Student: How does a binder cover a surface where greasy leucines and aromatic rings lie beside charged side chains, which are costly to strip of water? That is the problem on this bacterial ParE-like toxin domain-containing protein.

The target sequence is: MKSETTEKFRLLFAAAPKDCQIRIRGAYRLWKKNPLHPSLRFKKVHPCLPIYSARVDLDWRAVGILEESTLIWFWVGPHQQYEALLKLLLNR

The starting nanobody is: QVQLVESGGGLVRTGGSLRLSCAASGSNFLILFVKWYRQAPGLQREWIATIVLDTPLNYASSVEGRFTGSRENEETVYLYLNNLEPEDTAVYYCEVSGLISDEPYWGQGTQVTVSS

Predicted complex (target, then binder):
Amino acid sequence: MKSETTEKFRLLFAAAPKDCQIRIRGAYRLWKKNPLHPSLRFKKVHPCLPIYSARVDLDWRAVGILEESTLIWFWVGPHQQYEALLKLLLNR
Amino acid sequence: QVQLVESGGGLVRTGGSLRLSCAASGSNFLILFVKWYRQAPGLQREWIATIVLDTPLNYASSVEGRFTGSRENEETVYLYLNNLEPEDTAVYYCEVSGLISDEPYWGQGTQVTVSS
């Protein structure tokens, strides 16, 4: 599965603490090798839109949208903000 | 089509406060990422704040502690300007983009004037 990042994702990544940046890169490398790895909990999180989440660590999540066989990562952040994002998206 | 409108500017005295809004209208537009900019006369446009969802991500040092971003709903965000100084006089703009596109939408701006 191909993947890309948005500028918005890269902004969020750059603002993350350094140790979180290391774990985000690690989670991405694992996802590239095996997106079905159990630690990633890679799953569709919207009933209609092809929006997926992956677990970076206990608190951090990454979110992407699947467009023509390419997963476009547009968001990464702590769980509380992830829940707010999902609530916004589900109202669509 | 998406139309973006900044509002809430005006004339205030030093130490005053204003609430700016950035509102999107159009079919199914969702504001997730907002950048606020300002442009003083004769100067280049300067970034001042980035808000993600309903949480401020960061601010320029010139406004940190005085300005606060927030979200009203899916189509409207606010920037609260507190303890205003004459140096804050500028036209204020919001920039938004769609969910995956990085192409920006801009409004026409709202004028803030701070008198001594």

Tutor: It generally needs nonpolar packing for the former and polar partners for the latter. All structures and binding changes here are computed predictions, not measurements. Each step makes substitutions in the binder, working from the best design so far.

Student: What happens with F33W, D54G, L57K and S97F together?

Tutor: Predicted affinity falls sharply. Originally, binder F33 and L57 lie against target L12, and binder S97 hydrogen-bonds to target K8. The variant has no reliable pose, and no single substitution can be blamed.

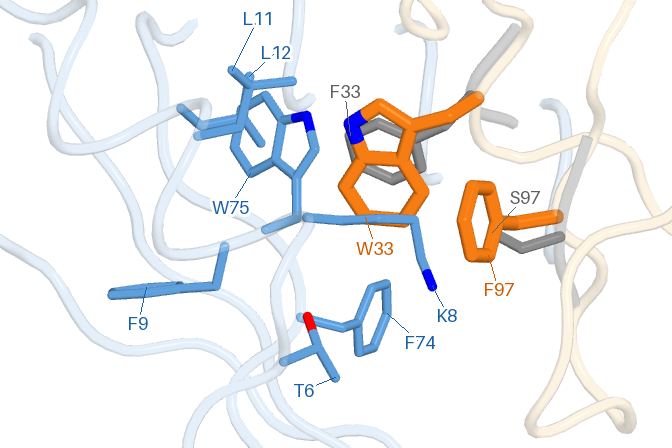
F33W and S97F are overlaid on the earlier pose near target K8 and L12, with old side chains gray, new ones orange and target residues blue. Here and below, any dashes link polar atoms that lie close in one sampled model; the description keeps to bonds found in a majority of the models.

Student: And N28Y, D54F, S97F and D102N?

Tutor: The predicted effect is strongly negative, with no dependable pose. In CDR3, S97F removes a hydroxyl and D102N a charge from residues that engage target K8, which may contribute.

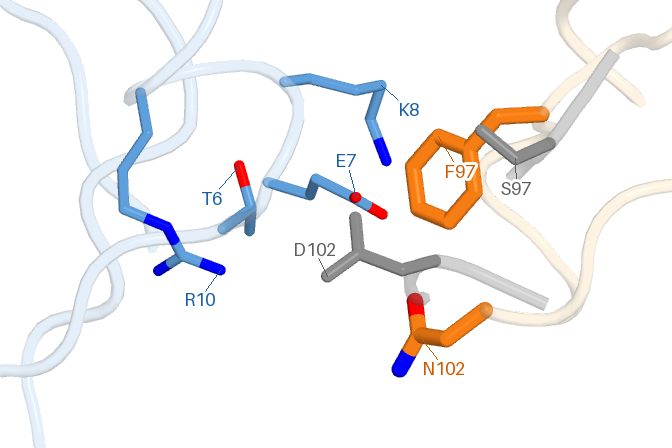
D102N and S97F are overlaid on the earlier pose near target E7 and K8.

Student: What about L53Y in CDR2?

Tutor: It is expected to hurt. The leucine nestles against target W75, Q81 and L85. Tyrosine may be too bulky there, though its placement is uncertain.

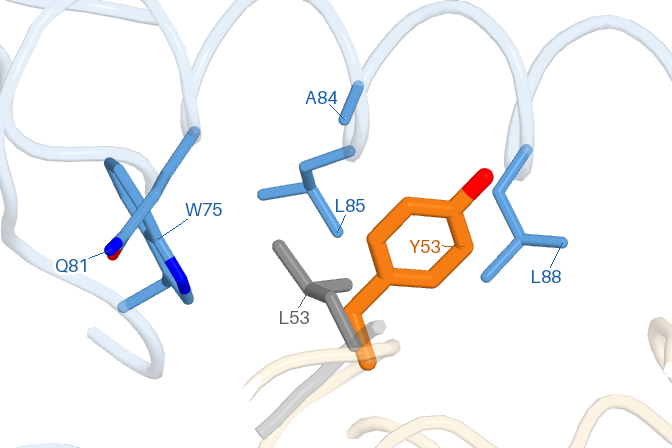
L53Y is shown with target W75, Q81 and L85.

Student: How does S101P in CDR3 fare?

Tutor: Predicted binding is reduced, and the pose is unclear. The serine makes a backbone hydrogen bond to target K8, which proline might disturb by constraining the loop.

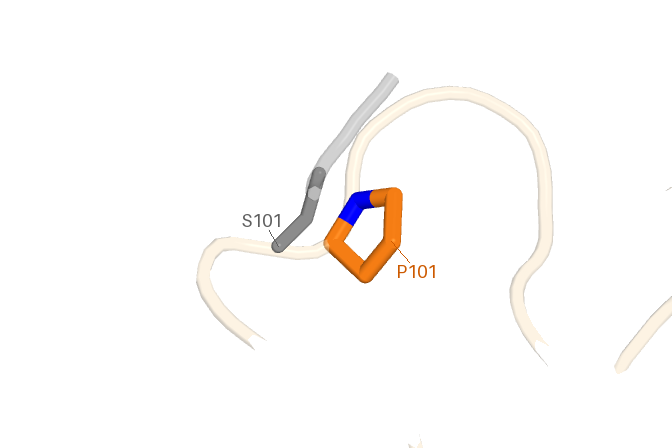
S101P is shown in close-up.

Student: What does F33Q in CDR1 do?

Tutor: Predicted affinity rises, making this the best design so far. Phenylalanine touches target K8 and L12, while glutamine keeps only K8. Elsewhere, binder T55 gains a hydrogen bond to target Q81 as binder L53 leaves it, and binder L32 shifts from target L85 to K8. Removing the ring may let the loops settle differently.

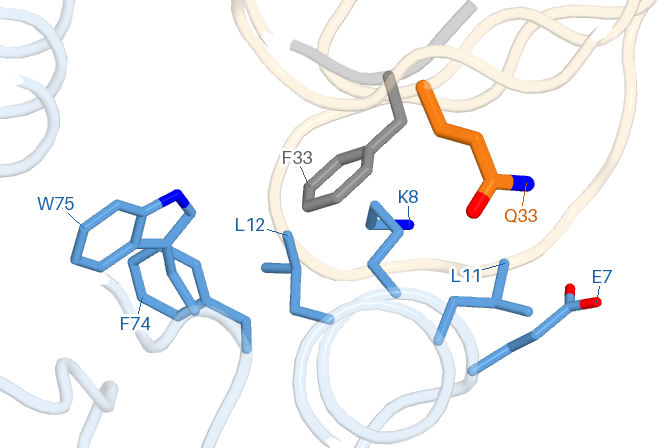
F33Q is shown with target K8, L11 and L12.

Student: With Q33 carried forward, what about D102N alone?

Tutor: It is computed to be highly unfavorable, leaving no trustworthy pose. The aspartate forms a salt bridge with target K8 and a hydrogen bond to the backbone of target E7. Asparagine is similar in shape but neutral, so the charge probably matters, despite the acidic E7 nearby.

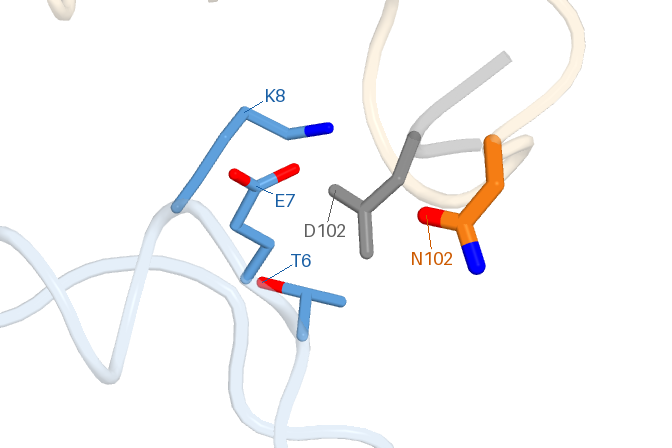
D102N is shown with target T6, E7 and K8.

Student: And a step combining N28L, K35R, G98N and I100T?

Tutor: Predicted binding is greatly reduced. Beforehand, binder K35 pairs with target E7, binder G98 makes a backbone hydrogen bond to target K8, and binder I100 covers target I65, I72 and F74. The new contacts are unresolved, so the cause stays open.

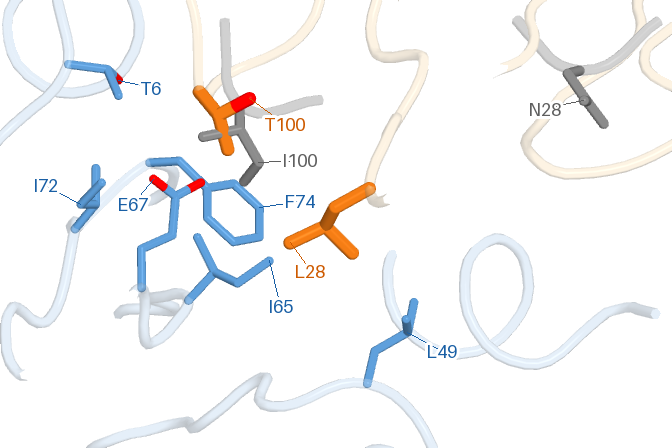
I100T and N28L are shown with target I65, I72 and F74.

Student: What comes of L30I in CDR1?

Tutor: Predicted binding is essentially unchanged, so L30 stays. Both isomers rest against target L88 and R92.

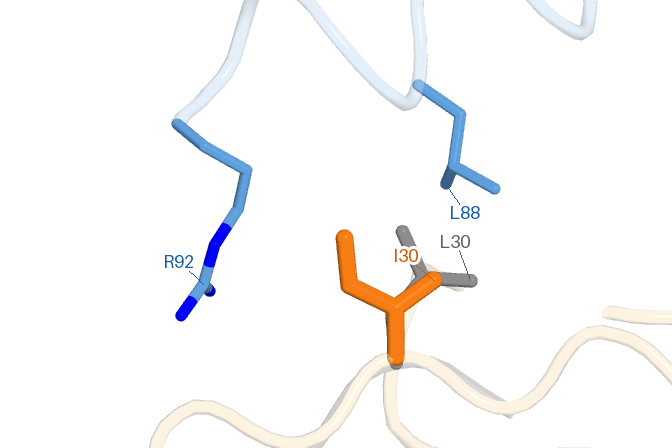
L30I is shown with target L88 and R92.

Student: And Q33L?

Tutor: The predicted effect is about neutral, and Q33 stays. Leucine keeps target K8 and adds L11, while binder L53 loses target W75. The glutamine's amide therefore seems dispensable.

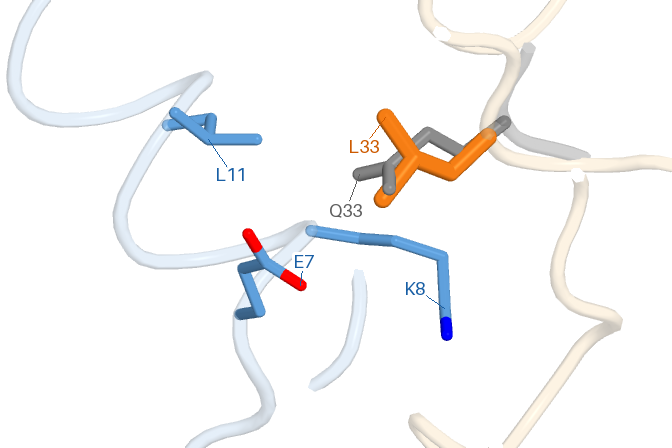
Q33L is shown with target K8 and L11.

Student: What about L32Y, L57R, G98L and I100R?

Tutor: They are expected to hurt badly, and no convincing pose emerges. Arginines replace binder L57, which meets target L11 and L12, and binder I100, on the patch around target I65. Charge on these greasy spots is plausibly costly, but the other substitutions also add bulk beside target K8.

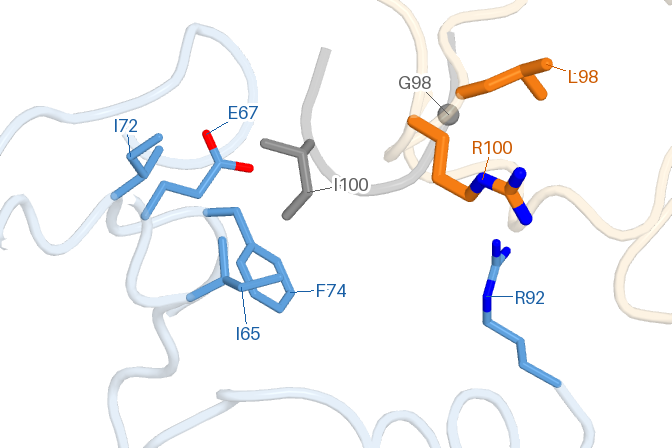
I100R and G98L are overlaid on the earlier pose near target I65, I72 and F74.

Student: How does S101Q do?

Tutor: Predicted affinity falls. Glutamine only grazes target K8, and the backbone hydrogen bond is gone. Binder S97 also loses its bond to that lysine, and binder I100 leaves target F74. Together with the proline result, this suggests serine supports the loop's shape.

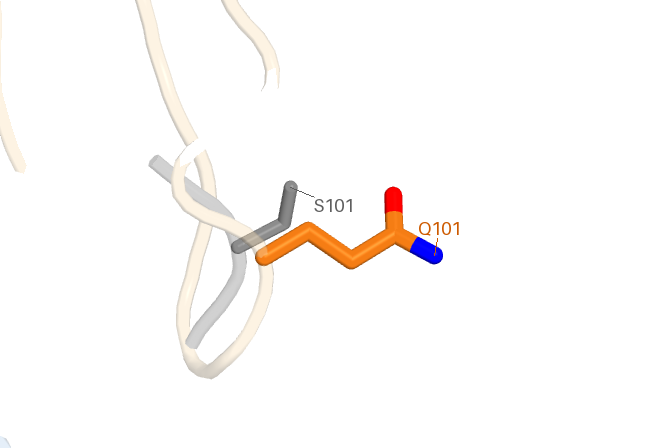
S101Q is shown in close-up.

Student: And L30D?

Tutor: It is computed to be unfavorable. Aspartate still touches target L88 and R92, even adding a salt bridge to R92, but binder L53 and L99 lose target W75 and F74, respectively. The ion pair may not repay the lost packing and the cost of dehydrating a charge.

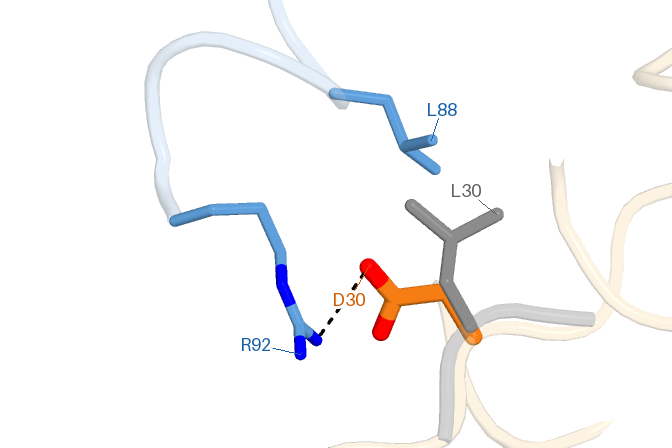
L30D is shown with target L88 and R92.

Student: What happens with L30I, Q33L, V52I and L99P?

Tutor: Predicted binding is improved, giving a new best design so far. Binder I30 adds target L89, binder L33 adds target L11, and binder I52 extends from target L12 to K8 and L11. Proline keeps the leucine's contacts with target F74 and L89. Binder L53 gains target Q81 and A84, although binder I100 loses target F74. Broader packing may explain the gain, but the credit belongs to the group.

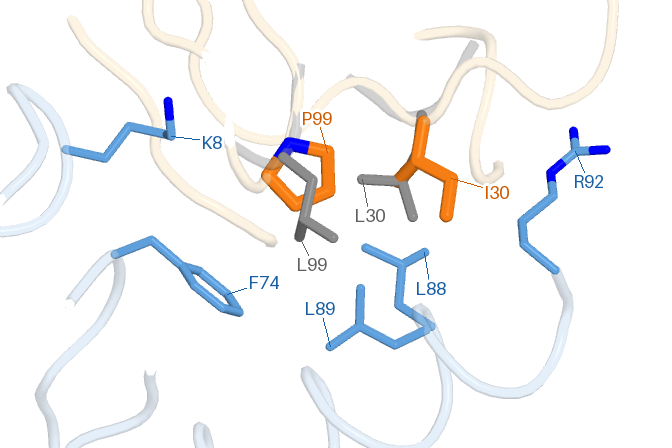
L30I and L99P are shown with target F74, L88 and L89.

Student: Keeping those four, what does G98Q do?

Tutor: Predicted affinity falls steeply, with no reliable pose. Glycine's backbone hydrogen bond to target K8 may require a tight space or a conformation that a side chain disfavors.

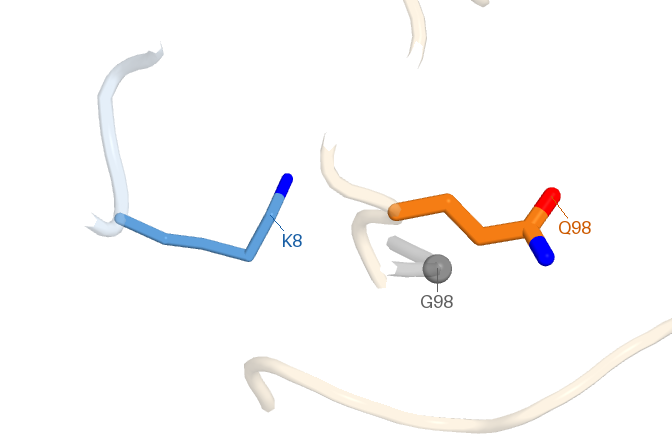
G98Q is overlaid on the earlier pose near target K8.

Student: And N28D, I31K, L53I and D54S?

Tutor: The predicted effect is strongly negative. Binder L53 sits against target Q81, A84 and L85, whereas the other three only brush the target. Isoleucine's different branching could fit poorly, but the pose is uncertain, and the accompanying substitutions all alter charge.

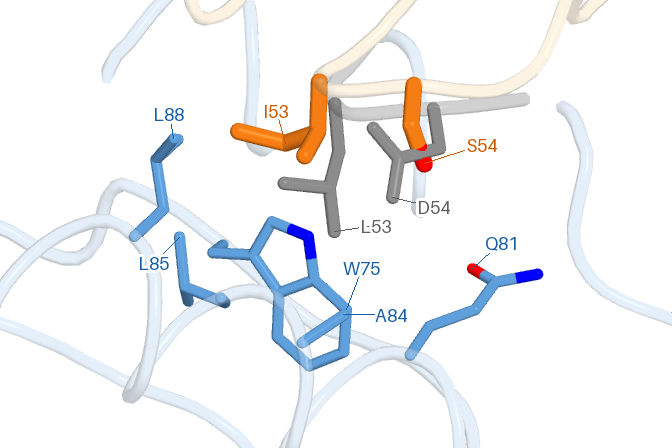
L53I and D54S are overlaid on the earlier pose near target Q81, A84 and L85.

Student: What about I100V?

Tutor: Predicted affinity holds roughly steady, so I100 stays. Valine still reaches target I65, suggesting the extra carbon adds little.

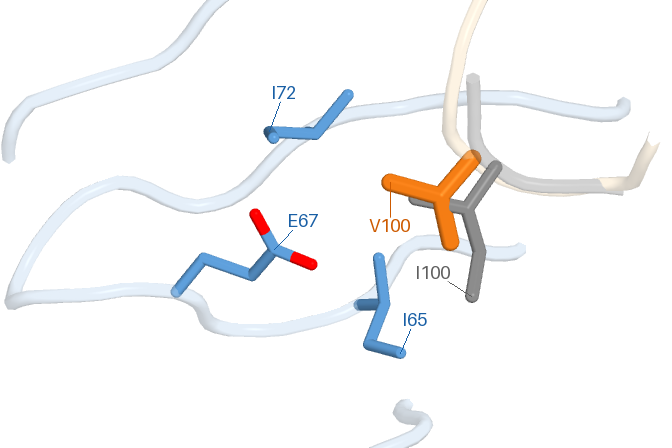
I100V is shown with target I65 and I72.

Student: And N58E in CDR2?

Tutor: It is expected to help, and it is kept. Neither residue touches the target consistently, so the contacts do not explain the gain.

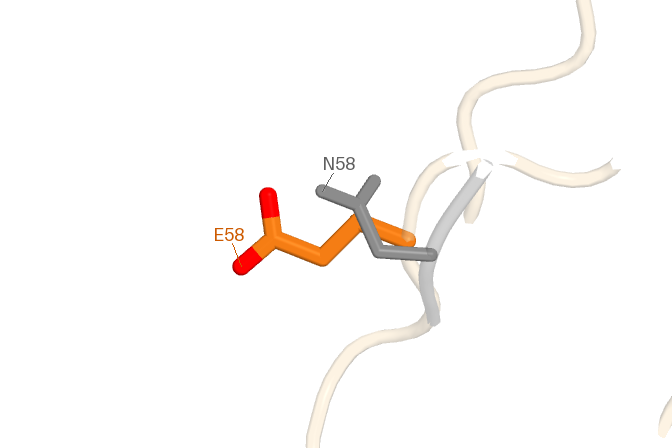
N58E is shown in close-up.

Student: Which design is best overall?

Tutor: The one carrying L30I, F33L, V52I, N58E and L99P. Its predicted binding is greatly improved over the start, with moderate confidence in the modelled interface.

Its sequence is: QVQLVESGGGLVRTGGSLRLSCAASGSNFIILLVKWYRQAPGLQREWIATIILDTPLEYASSVEGRFTGSRENEETVYLYLNNLEPEDTAVYYCEVSGPISDEPYWGQGTQVTVSS

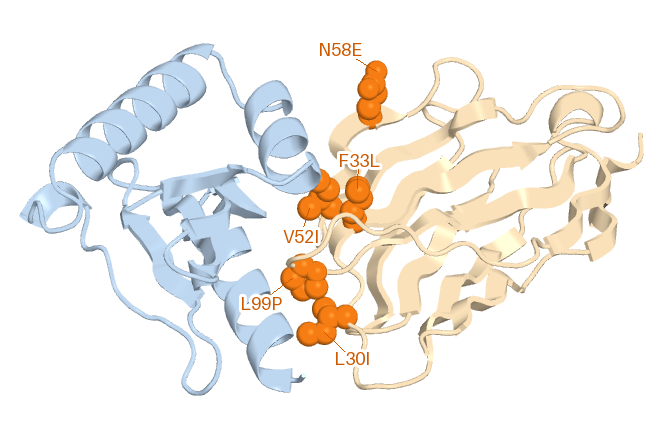
The final complex shows the target in pale blue and the binder in pale orange, with side chains that differ from the start as orange spheres.

Student: So what does this target want from a binder?

Tutor: The predictions favor a polar grip on target K8, using binder S97, glycine at 98, serine at 101 and a negative charge at 102, while binder K35 pairs with target E7. Alongside it, they favor aliphatic packing: binder I30 on target L88 and L89, binder L33 and I52 around target K8 and L11, and binder L53 on target W75 and L85. Binder P99 covers target F74, and isoleucine or valine at 100 meets target I65. Glutamine also serves at binder position 33, and glutamate is favored at 58 for unclear reasons.

In the binder, they argue against aromatic rings at 33 or 53, aspartate at 30, neutralizing D102, and replacing G98 or S101.